The surface to be covered on the HNH domain-containing protein from Actinomycetes was a greasy patch of helix and loop, bordered by acidic residues on one side and lysines on another. The binder was a nanobody, numbered sequentially along its chain. Every structure here was modelled, and every effect on binding was a computational call, drawn from how a structure prediction model judged the interface; nothing was measured.

Target sequence: MTAPSIWDEEFITNWDEPLTRVHVSGRSMGWCEWCGKEKASEKHHRINRSQGGKWHPANIIDLCSADHREVTVNPEWAQSVGLSIPGHPQISPSAVPVRNRPNRQPDLWLHDNYLPAGKNTR
Starting binder: QVQLVESGGGLVQPGGSLRLSCAASRSISSILMLGWYRQAPGKERESVASHIIRTRPWYADSVKGRFTISRDNAKNTVYLQMNSLKPEDTAVYYCTTLEDEDGAFSWGQGTQVTVSS

Folding the sequences together gives this model.
């Protein structure tokens, strides 16, 4: 009889900050999910916390310091590319891809890690 | 911090197979994510396969069905089994691990895989 392992697949229903950080880091492999060229250093809420944004892999994107700064100083642009999502009307972050990424990167669909990244896996 | 050493790369003909190994300097049973990425000259880095705790293994669409990530905790080794290799799989392959929730990553030095006729 084998004891349960942290490597066993589990349907996760109660995301919190520590678990979300692990899964976002695992998804990014430590690289900025905007530029793809710099190490990530900031876990960014696409829907910010004050507007109900949760610690959940679909709402959190891994960014380098420079791109995180750009989101802060350029909110209209950040929203246009899916790095920020308005809190009203309420929209699931899984429905808003990060698009127009530099260096010919494809659109990034952020999911709860139970579904593979890619088309039609919202 | 975990030190990682990749091995098992080489020259192989299209349709062939290789198994890459990634030896860790200490136990991998407490690591939170195991992964492989690759980079060919002049191209962007591509995440290939990963296994994050409490999920099933993930694979890039370009390798799904052909590549398998696995681990052997007793040997502190991560594997990437690569079958039905194609010339576009030619790259340096790197393994990576996530040691804790604070995002402390380790990366290896890479191993060259060349697929040509």
């Amino acid at each position: 009889m084998t004891a349960p392992s942290i490597w066993d697949e589990e349907f996760i229903t109660n995301w919190d900050e520590p678990l979300t950080r692990v899964h976002v880091s695992g998804r990014s492999m430590g690289w900025c999910e905007w530029c793809g060229k710099e190490k990530a250093s900031e876990k960014h809420h696409r829907i910010n916390r004050s507007q109900g944004g949760k610690w959940h892999p679909a709402n959190i994107i891994d960014l380098c310091s420079a791109d995180h700064r750009e989101v802060t100083v350029n909110p209209e642009w950040a929203q246009s590319v899916g790095l920020s999502i308005p809190g009203h009307p309420q929209i699931s972050p899984s429905a808003v891809p990060v698009r127009n990424r530099p260096n010919r990167q494809p659109d990034l669909w952020l999911h709860d890690n139970y579904l593979p990244a890619g088309k039609n896996t919202r | 911090q975990v030190q990682l050493v990749e091995s098992g790369g080489g020259l192989v003909q299209p349709g062939g197979s290789l198994r890459l190994s990634c030896a860790a300097s200490r136990s991998i049973s407490s690591i939170l994510m195991l992964g492989w990425y690759r980079q060919a000259p002049g191209k962007e880095r591509e995440s290939v396969a990963s296994h994050i705790i409490r999920t099933r293994p993930w694979y890039a669409d370009s390798v799904k069905g052909r590549f398998t990530i696995s681990r052997d905790n007793a040997k502190n080794t991560v594997y990437l089994q690569m079958n039905s290799l194609k010339p576009e799989d030619t790259a340096v392959y790197y393994c990576t691990t996530l040691e804790d929730e604070d995002g402390a990553f380790s990366w290896g030095q890479g191993t060259q895989v060349t697929v040509s006729s």

In the starting model, CDR2 did much of the work. Binder I53 sat among target I6, W7 and V22, I52 lay on H23 and G26, R54 formed a salt bridge with E10, and R56 formed one with E9. CDR1 added L32, M33 and L34; CDR3 added L98 and F105. In the framework, E44 paired with target K37. This design was the first incumbent.

The first candidate carried S50N, R56K and L98I. In CDR2, S50 only grazed target M29 and R56 held E9 by charge and contact; in CDR3, L98 touched V22 and S25. Entry S50N/R56K/L98I — effect: predicted strongly unfavorable for binding. The incumbent stayed. K56 still lay on E9 but without the salt bridge, and I98 lost V22. Weaker charge pairing and a less well-fitting side chain may both have contributed; the mutations could not be separated.

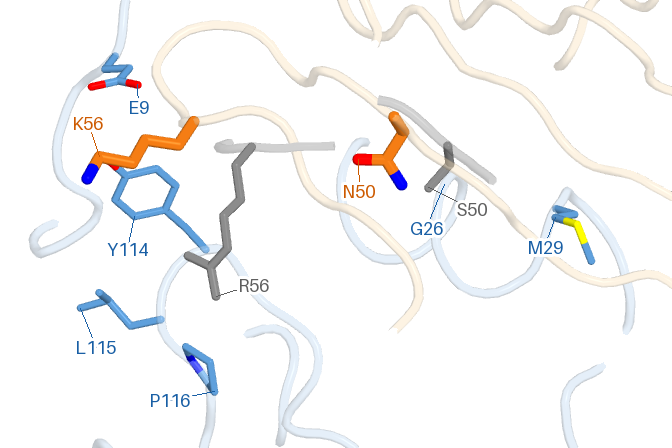
Close-up of R56K and S50N, with the old side chains gray, the new ones orange, and target residues including E9, G26 and M29 in blue. In every panel, a dashed line is a polar contact in that particular model; the text follows the consensus of the predictions, so the two can differ.

The next candidate combined L32A in CDR1 with I52V and R54S in CDR2. L32 covered target V22, I52 covered H23 and G26, and R54 bridged to E10 while also lying on I12 and L19. With L32A, I52V and R54S, the association with the target was predicted to deteriorate badly, so the incumbent stayed. The pose shifted, and S54 kept no steady contact. A short, uncharged serine could not replace arginine's pairing with E10, a likely part of the loss, though two greasy side chains had also been trimmed.

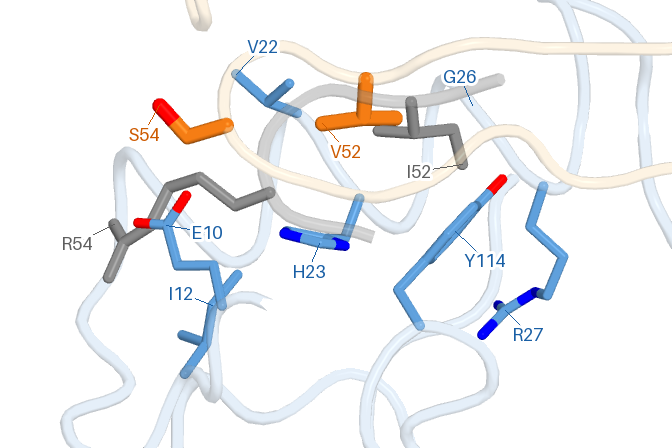
Close-up of R54S and I52V, with target E10, I12, V22 and H23 among the residues drawn.

Then came S29W and L32P in CDR1 with F105W in CDR3. S29 skimmed target I6 and W7, L32 sat on V22, and F105 nestled against S25, M29 and G30. The sequence containing S29W, L32P and F105W was predicted to bind the target much more loosely. It was dropped. The model settled on no reliable arrangement, so no contacts could be compared. Two bulky tryptophans and a rigid proline may have been too much to accommodate.

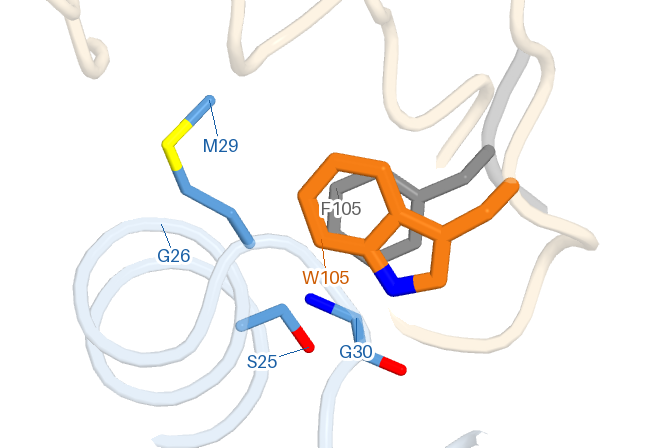
Close-up of F105W, with target S25, G26, M29 and G30 drawn.

R56K returned, this time with T96M in CDR3. R56 had its salt bridge with target E9; T96 merely brushed M29. Against the target, the R56K/T96M form was predicted to perform worse than the incumbent, which was kept. M96 now made real contact with M29, while K56 touched E9 without a salt bridge and lay near the like-charged R122. That weaker charge balance is a plausible reason, but T96M may have contributed.

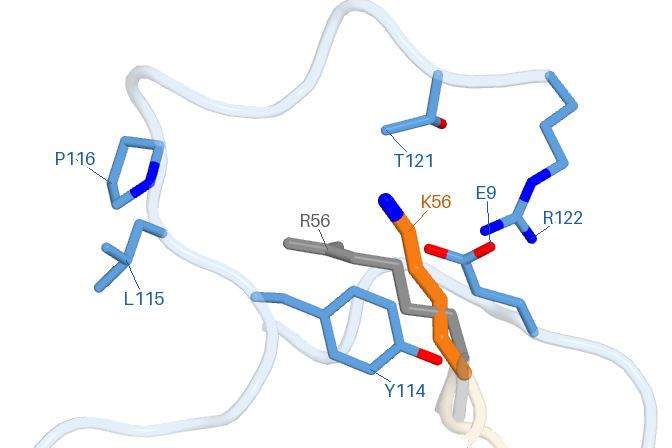
Close-up of R56K, with target E9, Y114, T121 and R122 among the residues drawn.

I52S was tested alone. This CDR2 isoleucine covered target H23 and G26. Entry I52S — effect: predicted strongly unfavorable for binding. The incumbent remained. The model no longer placed the binder reliably. With a single mutation, the blame fell on this position: a small polar serine probably gave up greasy contact that the interface needed.

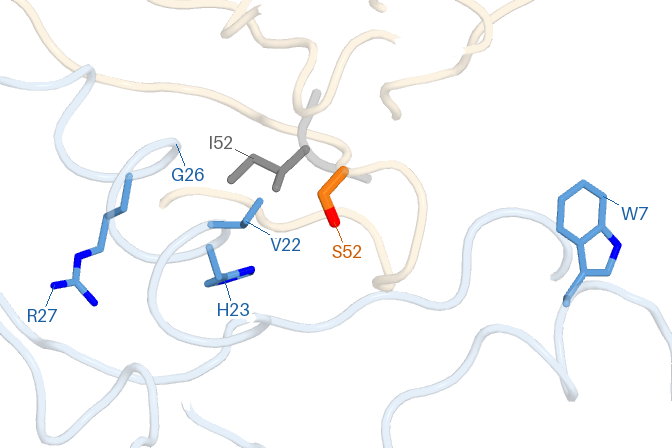
Close-up of I52S, with target W7, V22, H23, G26 and R27 drawn.

Three CDR2 mutations followed together: I53T, R54W and R56L. I53 filled the space by target I6, W7 and V22, while R54 and R56 paired with E10 and E9. With I53T, R54W and R56L, the association was predicted to deteriorate severely, and the candidate was discarded. The pose moved; T53 and W54 held nothing steadily, and L56 only skimmed H23 and Y114. Removing both positive charges facing the acidic residues probably hurt, alongside the loss of I53's greasy bulk.

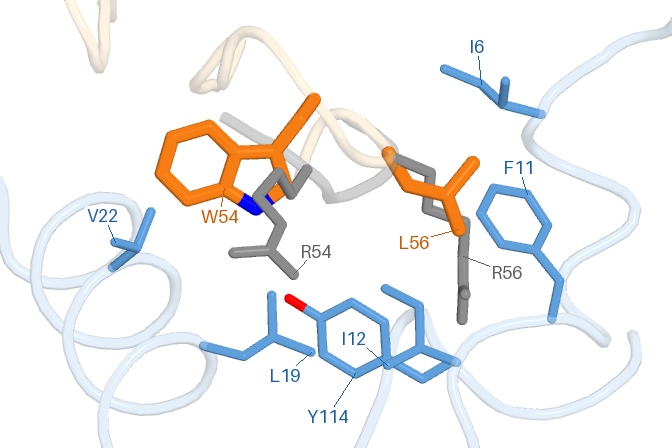
Close-up of R54W and R56L, the old binder laid onto the new pose, with target I6, F11, I12 and V22 among the residues drawn.

The next candidate carried L34V in CDR1 and T55S in CDR2. L34 lay on target W7, and T55 grazed several residues, including E9, H23 and N113. The sequence containing L34V and T55S was predicted to bind the target more tightly, and it became the incumbent. V34 kept W7 and S55 kept its light touches, while the H51 side chain gained a hydrogen bond to the backbone of W7. M33 lost M29. The contacts did not clearly explain the gain, nor show which mutation mattered.

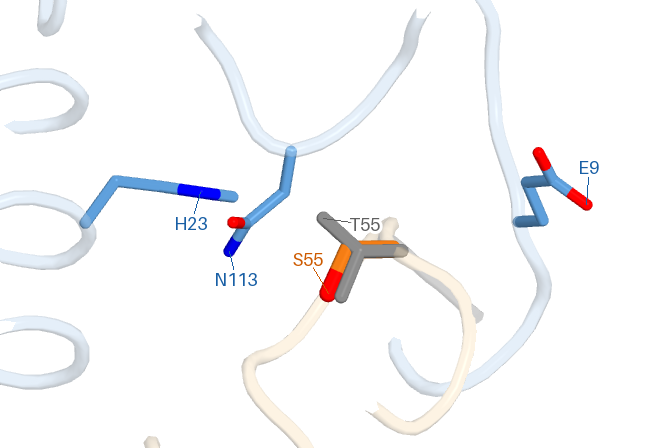
Close-up of T55S, with target E9, H23 and N113 drawn.

On that background, G35W in CDR1 was paired with T96W in CDR3. G35 brushed target M29, and T96 rested on it. Against the target, the G35W/T96W form was predicted to perform far worse than the incumbent, which stayed. No dependable pose emerged. Two large aromatic side chains near the same methionine may simply have crowded the interface.

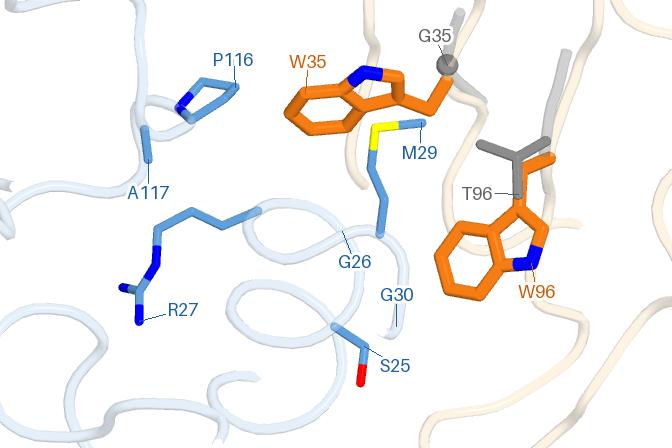
Close-up of G35W and T96W, with target S25, G26, M29 and P116 among the residues drawn.

L32F then changed CDR1 alone, replacing the leucine that covered target V22. Entry L32F — effect: predicted unfavorable for binding. The incumbent was retained. F32 still covered V22, and S55 gained Y114, but Y37 and T96 lost M29 and W107 lost K39. The larger aromatic ring may have disturbed the fit elsewhere.

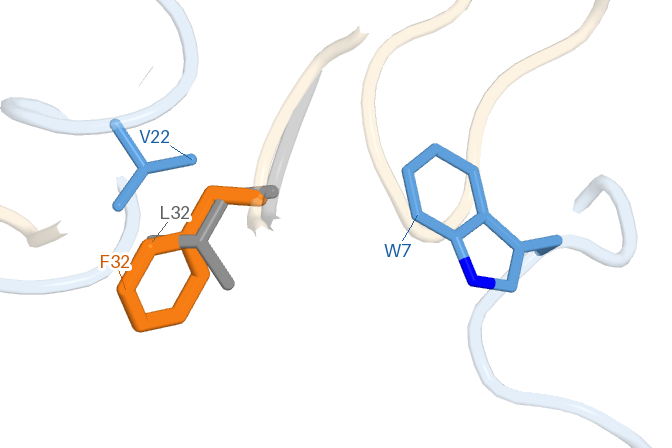
Close-up of L32F, with target W7 and V22 drawn.

M33A in CDR1, R56P in CDR2 and G103M in CDR3 came next. M33 sat on target G26, R56 bridged to E9, and G103 just reached S25. With M33A, R56P and G103M, the association was predicted to improve, and all three were carried forward. P56 settled on F11, N113 and Y114, M103 reached R21 and V22, and R54 now formed a salt bridge with E9. Added greasy contact from M103 and P56 probably helped, but the mutations' shares stayed unknown.

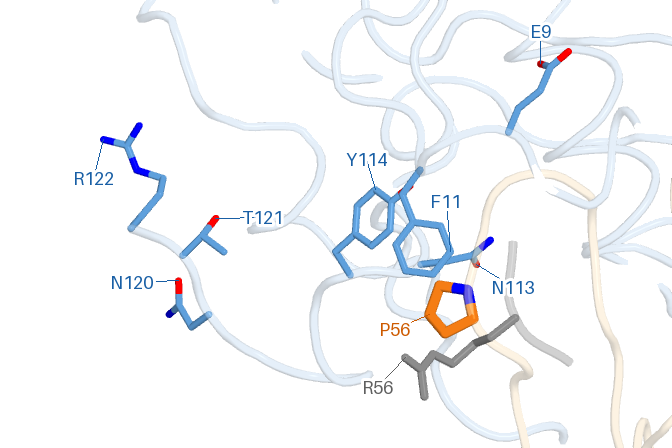
Close-up of R56P, with target E9, F11, N113 and Y114 among the residues drawn.

R54I tested the CDR2 arginine alone. R54 now bridged to target E9, and its side chain also hydrogen-bonded to the backbone of E10. The sequence containing R54I was predicted to bind the target far more loosely. It was rejected. I54 found greasy neighbors in I12, W15 and L19, but the pose shifted and H51 lost W7. Isoleucine has no charge to offer an acidic partner, the likeliest reason.

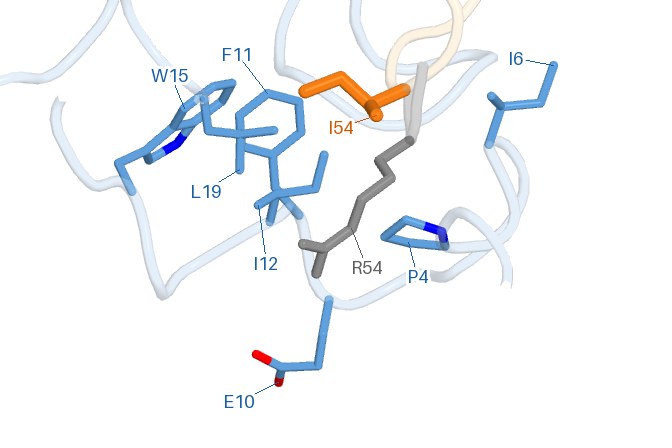
Close-up of R54I, with target I6, E10, I12, W15 and L19 among the residues drawn.

The next candidate joined V34I in CDR1 to P56S in CDR2. V34 had no steady target contact at this stage; P56 lay on F11, N113 and Y114. Against the target, the V34I/P56S form was predicted to perform worse than the incumbent, which was kept. I34 gained W7, but S56 merely skimmed Y114. Serine's smaller, more polar surface may have cost more than I34 returned.

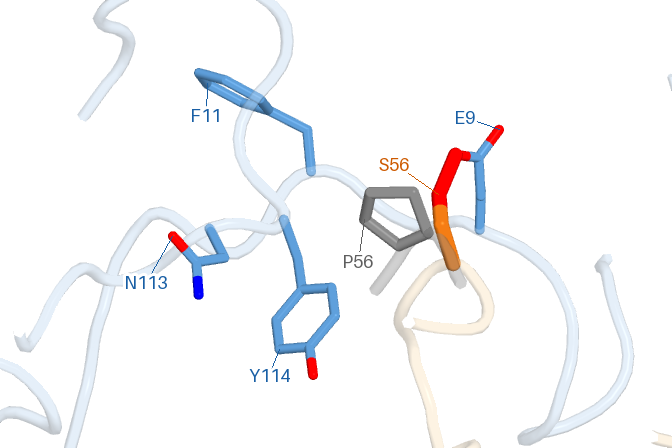
Close-up of P56S, with target E9, F11, N113 and Y114 drawn.

F105H was a single change in CDR3, where F105 rested on target S25, M29 and G30. Entry F105H — effect: predicted favorable for binding. It became the incumbent. H105 kept all three neighbors and added a side-chain hydrogen bond to the backbone of G30. An aromatic ring that is also polar probably suited this spot, where greasy and polar surfaces meet.

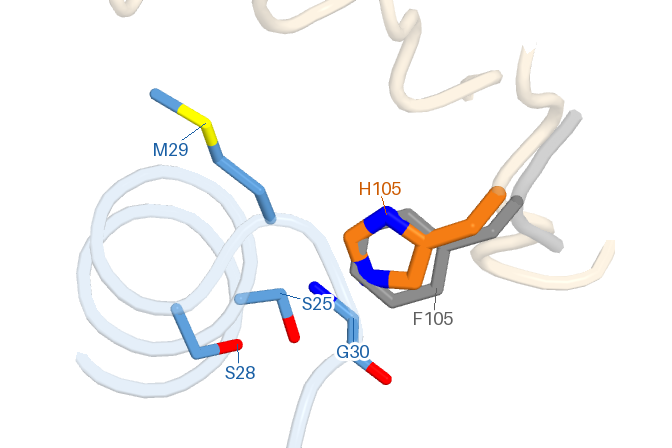
Close-up of F105H, with target S25, S28, M29 and G30 drawn.

I53Y and S55L then altered CDR2. I53 occupied the site by target I6, W7 and V22; S55 touched Y114. With I53Y and S55L, the association was predicted to deteriorate sharply, so the incumbent stood. Y53 kept its backbone hydrogen bond to H23 but now touched L19 instead of its former neighbors. L55 gained H23 and N113, yet R54 lost E9. The larger side chains probably fitted poorly.

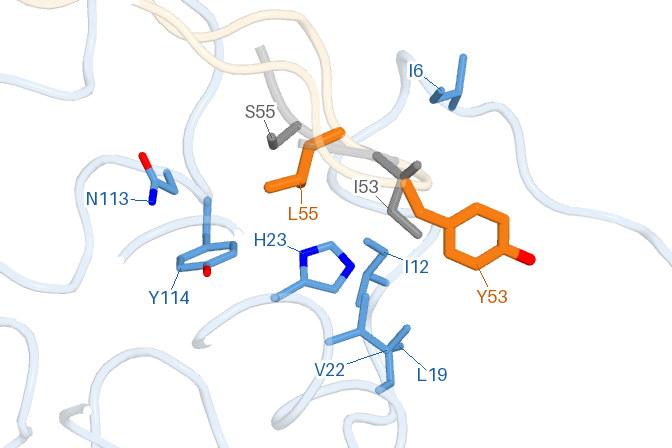
Close-up of I53Y and S55L, with target I6, L19, V22, H23 and Y114 among the residues drawn.

Another candidate combined V34M in CDR1 with I52A and R54I in CDR2. V34 grazed target W7, I52 covered H23 and G26, and R54 bridged to E9. The sequence containing V34M, I52A and R54I was predicted to bind the target much more loosely, and was set aside. The binder adopted a different pose: A52 touched V22, while M34 and I54 made only slight contacts. Losing arginine's charge and isoleucine's bulk together offers a reasonable explanation.

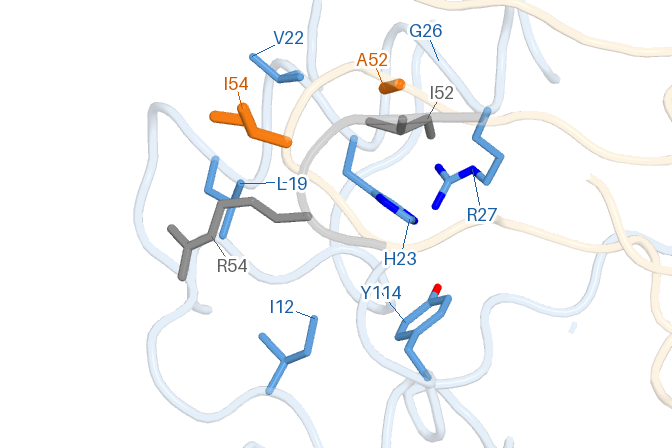
Close-up of R54I and I52A, with target I12, L19, V22, H23 and G26 among the residues drawn.

L32I in CDR1 was next joined to I53Q and S55Q in CDR2. L32 covered target V22, I53 sat by I6, W7 and V22, and S55 touched Y114. Against the target, the L32I/I53Q/S55Q form was predicted to perform far worse than the incumbent, which remained. The model gave no trustworthy placement. Polar glutamine in I53's greasy surroundings was a likely problem, though not an isolated one.

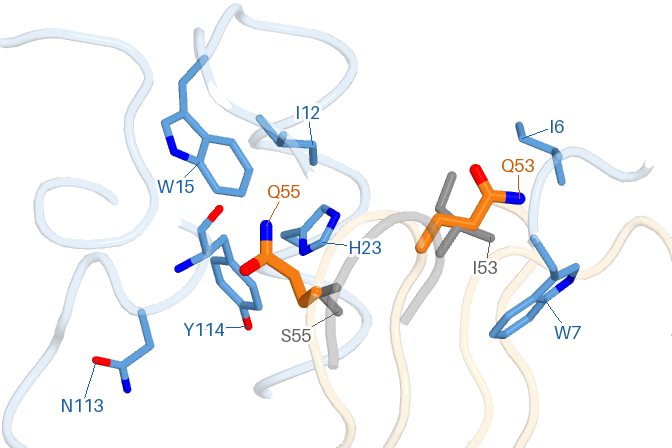
Close-up of S55Q and I53Q, the variant laid onto the earlier design's pose, with target I6, W7, H23 and Y114 among the residues drawn.

I31A in CDR1 accompanied P56R and H105F, which restored the starting residues in CDR2 and CDR3. I31 made a backbone hydrogen bond to target W7, P56 lay on F11, and H105 held S25, M29 and G30. Entry I31A/P56R/H105F — effect: predicted unfavorable for binding. The incumbent stayed. R56 still touched F11, but A31 lost its hydrogen bond and F105 lost the one to G30. The missing polar contact at F105 probably mattered, without accounting for everything.

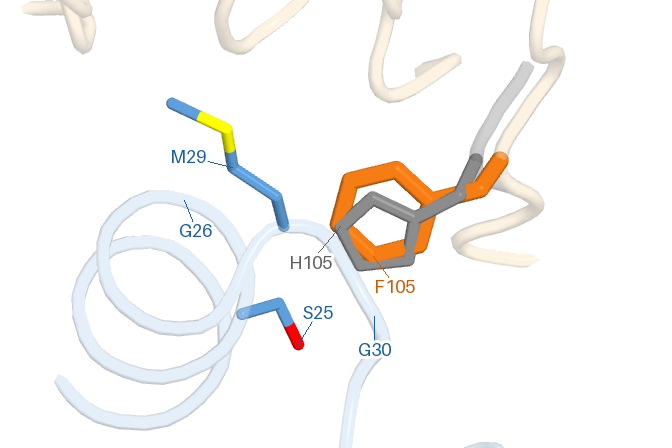
Close-up of H105F, with target S25, G26, M29 and G30 drawn.

G35F in CDR1 was tried with H51V and R54Y in CDR2. G35 brushed target M29, H51 lay on W7, and R54 bridged to E9. With G35F, H51V and R54Y, the association was predicted to deteriorate greatly, and the incumbent was kept. No pose could be trusted. Tyrosine cannot supply arginine's positive charge, one probable cause among three changes.

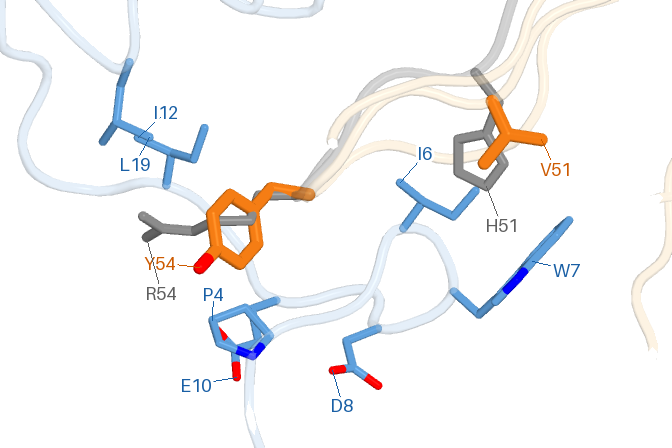
Close-up of R54Y and H51V, with target I6, W7, E10, I12 and L19 among the residues drawn.

The incumbent at the close was therefore the F105H design, which also carried L34V, T55S, M33A, R56P and G103M. It was predicted to bind far better than the starting nanobody.

Final binder: QVQLVESGGGLVQPGGSLRLSCAASRSISSILAVGWYRQAPGKERESVASHIIRSPPWYADSVKGRFTISRDNAKNTVYLQMNSLKPEDTAVYYCTTLEDEDMAHSWGQGTQVTVSS

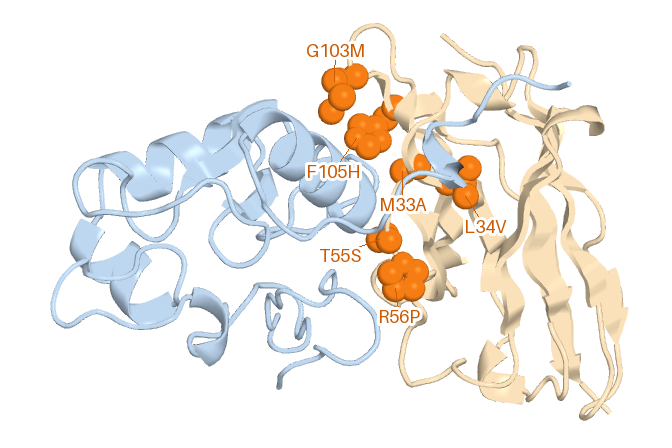
The whole final complex, with the target pale blue, the binder pale orange, and the side chains that differ from the start shown as orange spheres.

Taken together, the predictions favored a binder whose CDR2 set greasy side chains beside a positive charge. I52 belonged over target H23 and G26: serine alone was costly there, and valine and alanine fared badly in combinations. I53 suited the pocket of I6, W7 and V22; threonine, tyrosine and glutamine all appeared in failing candidates. R54 was the clearest charge requirement, facing E9 and E10, since isoleucine alone was very damaging and no substitute succeeded in company. In CDR1, leucine was favored at position 32 over V22, with phenylalanine alone predicted worse.

At position 105, beside S25, M29 and G30, the predictions favored histidine, an aromatic side chain that can also hydrogen-bond. More tentatively, they favored proline at 56 near F11, methionine at 103 near V22, and small residues at 33, 34 and 55, because those changes arrived in groups. Bulky aromatics at 35, near M29, were best avoided, though they too were never tested alone. The framework pairing of E44 with K37 was never altered, so keeping it is a sensible default rather than a tested lesson.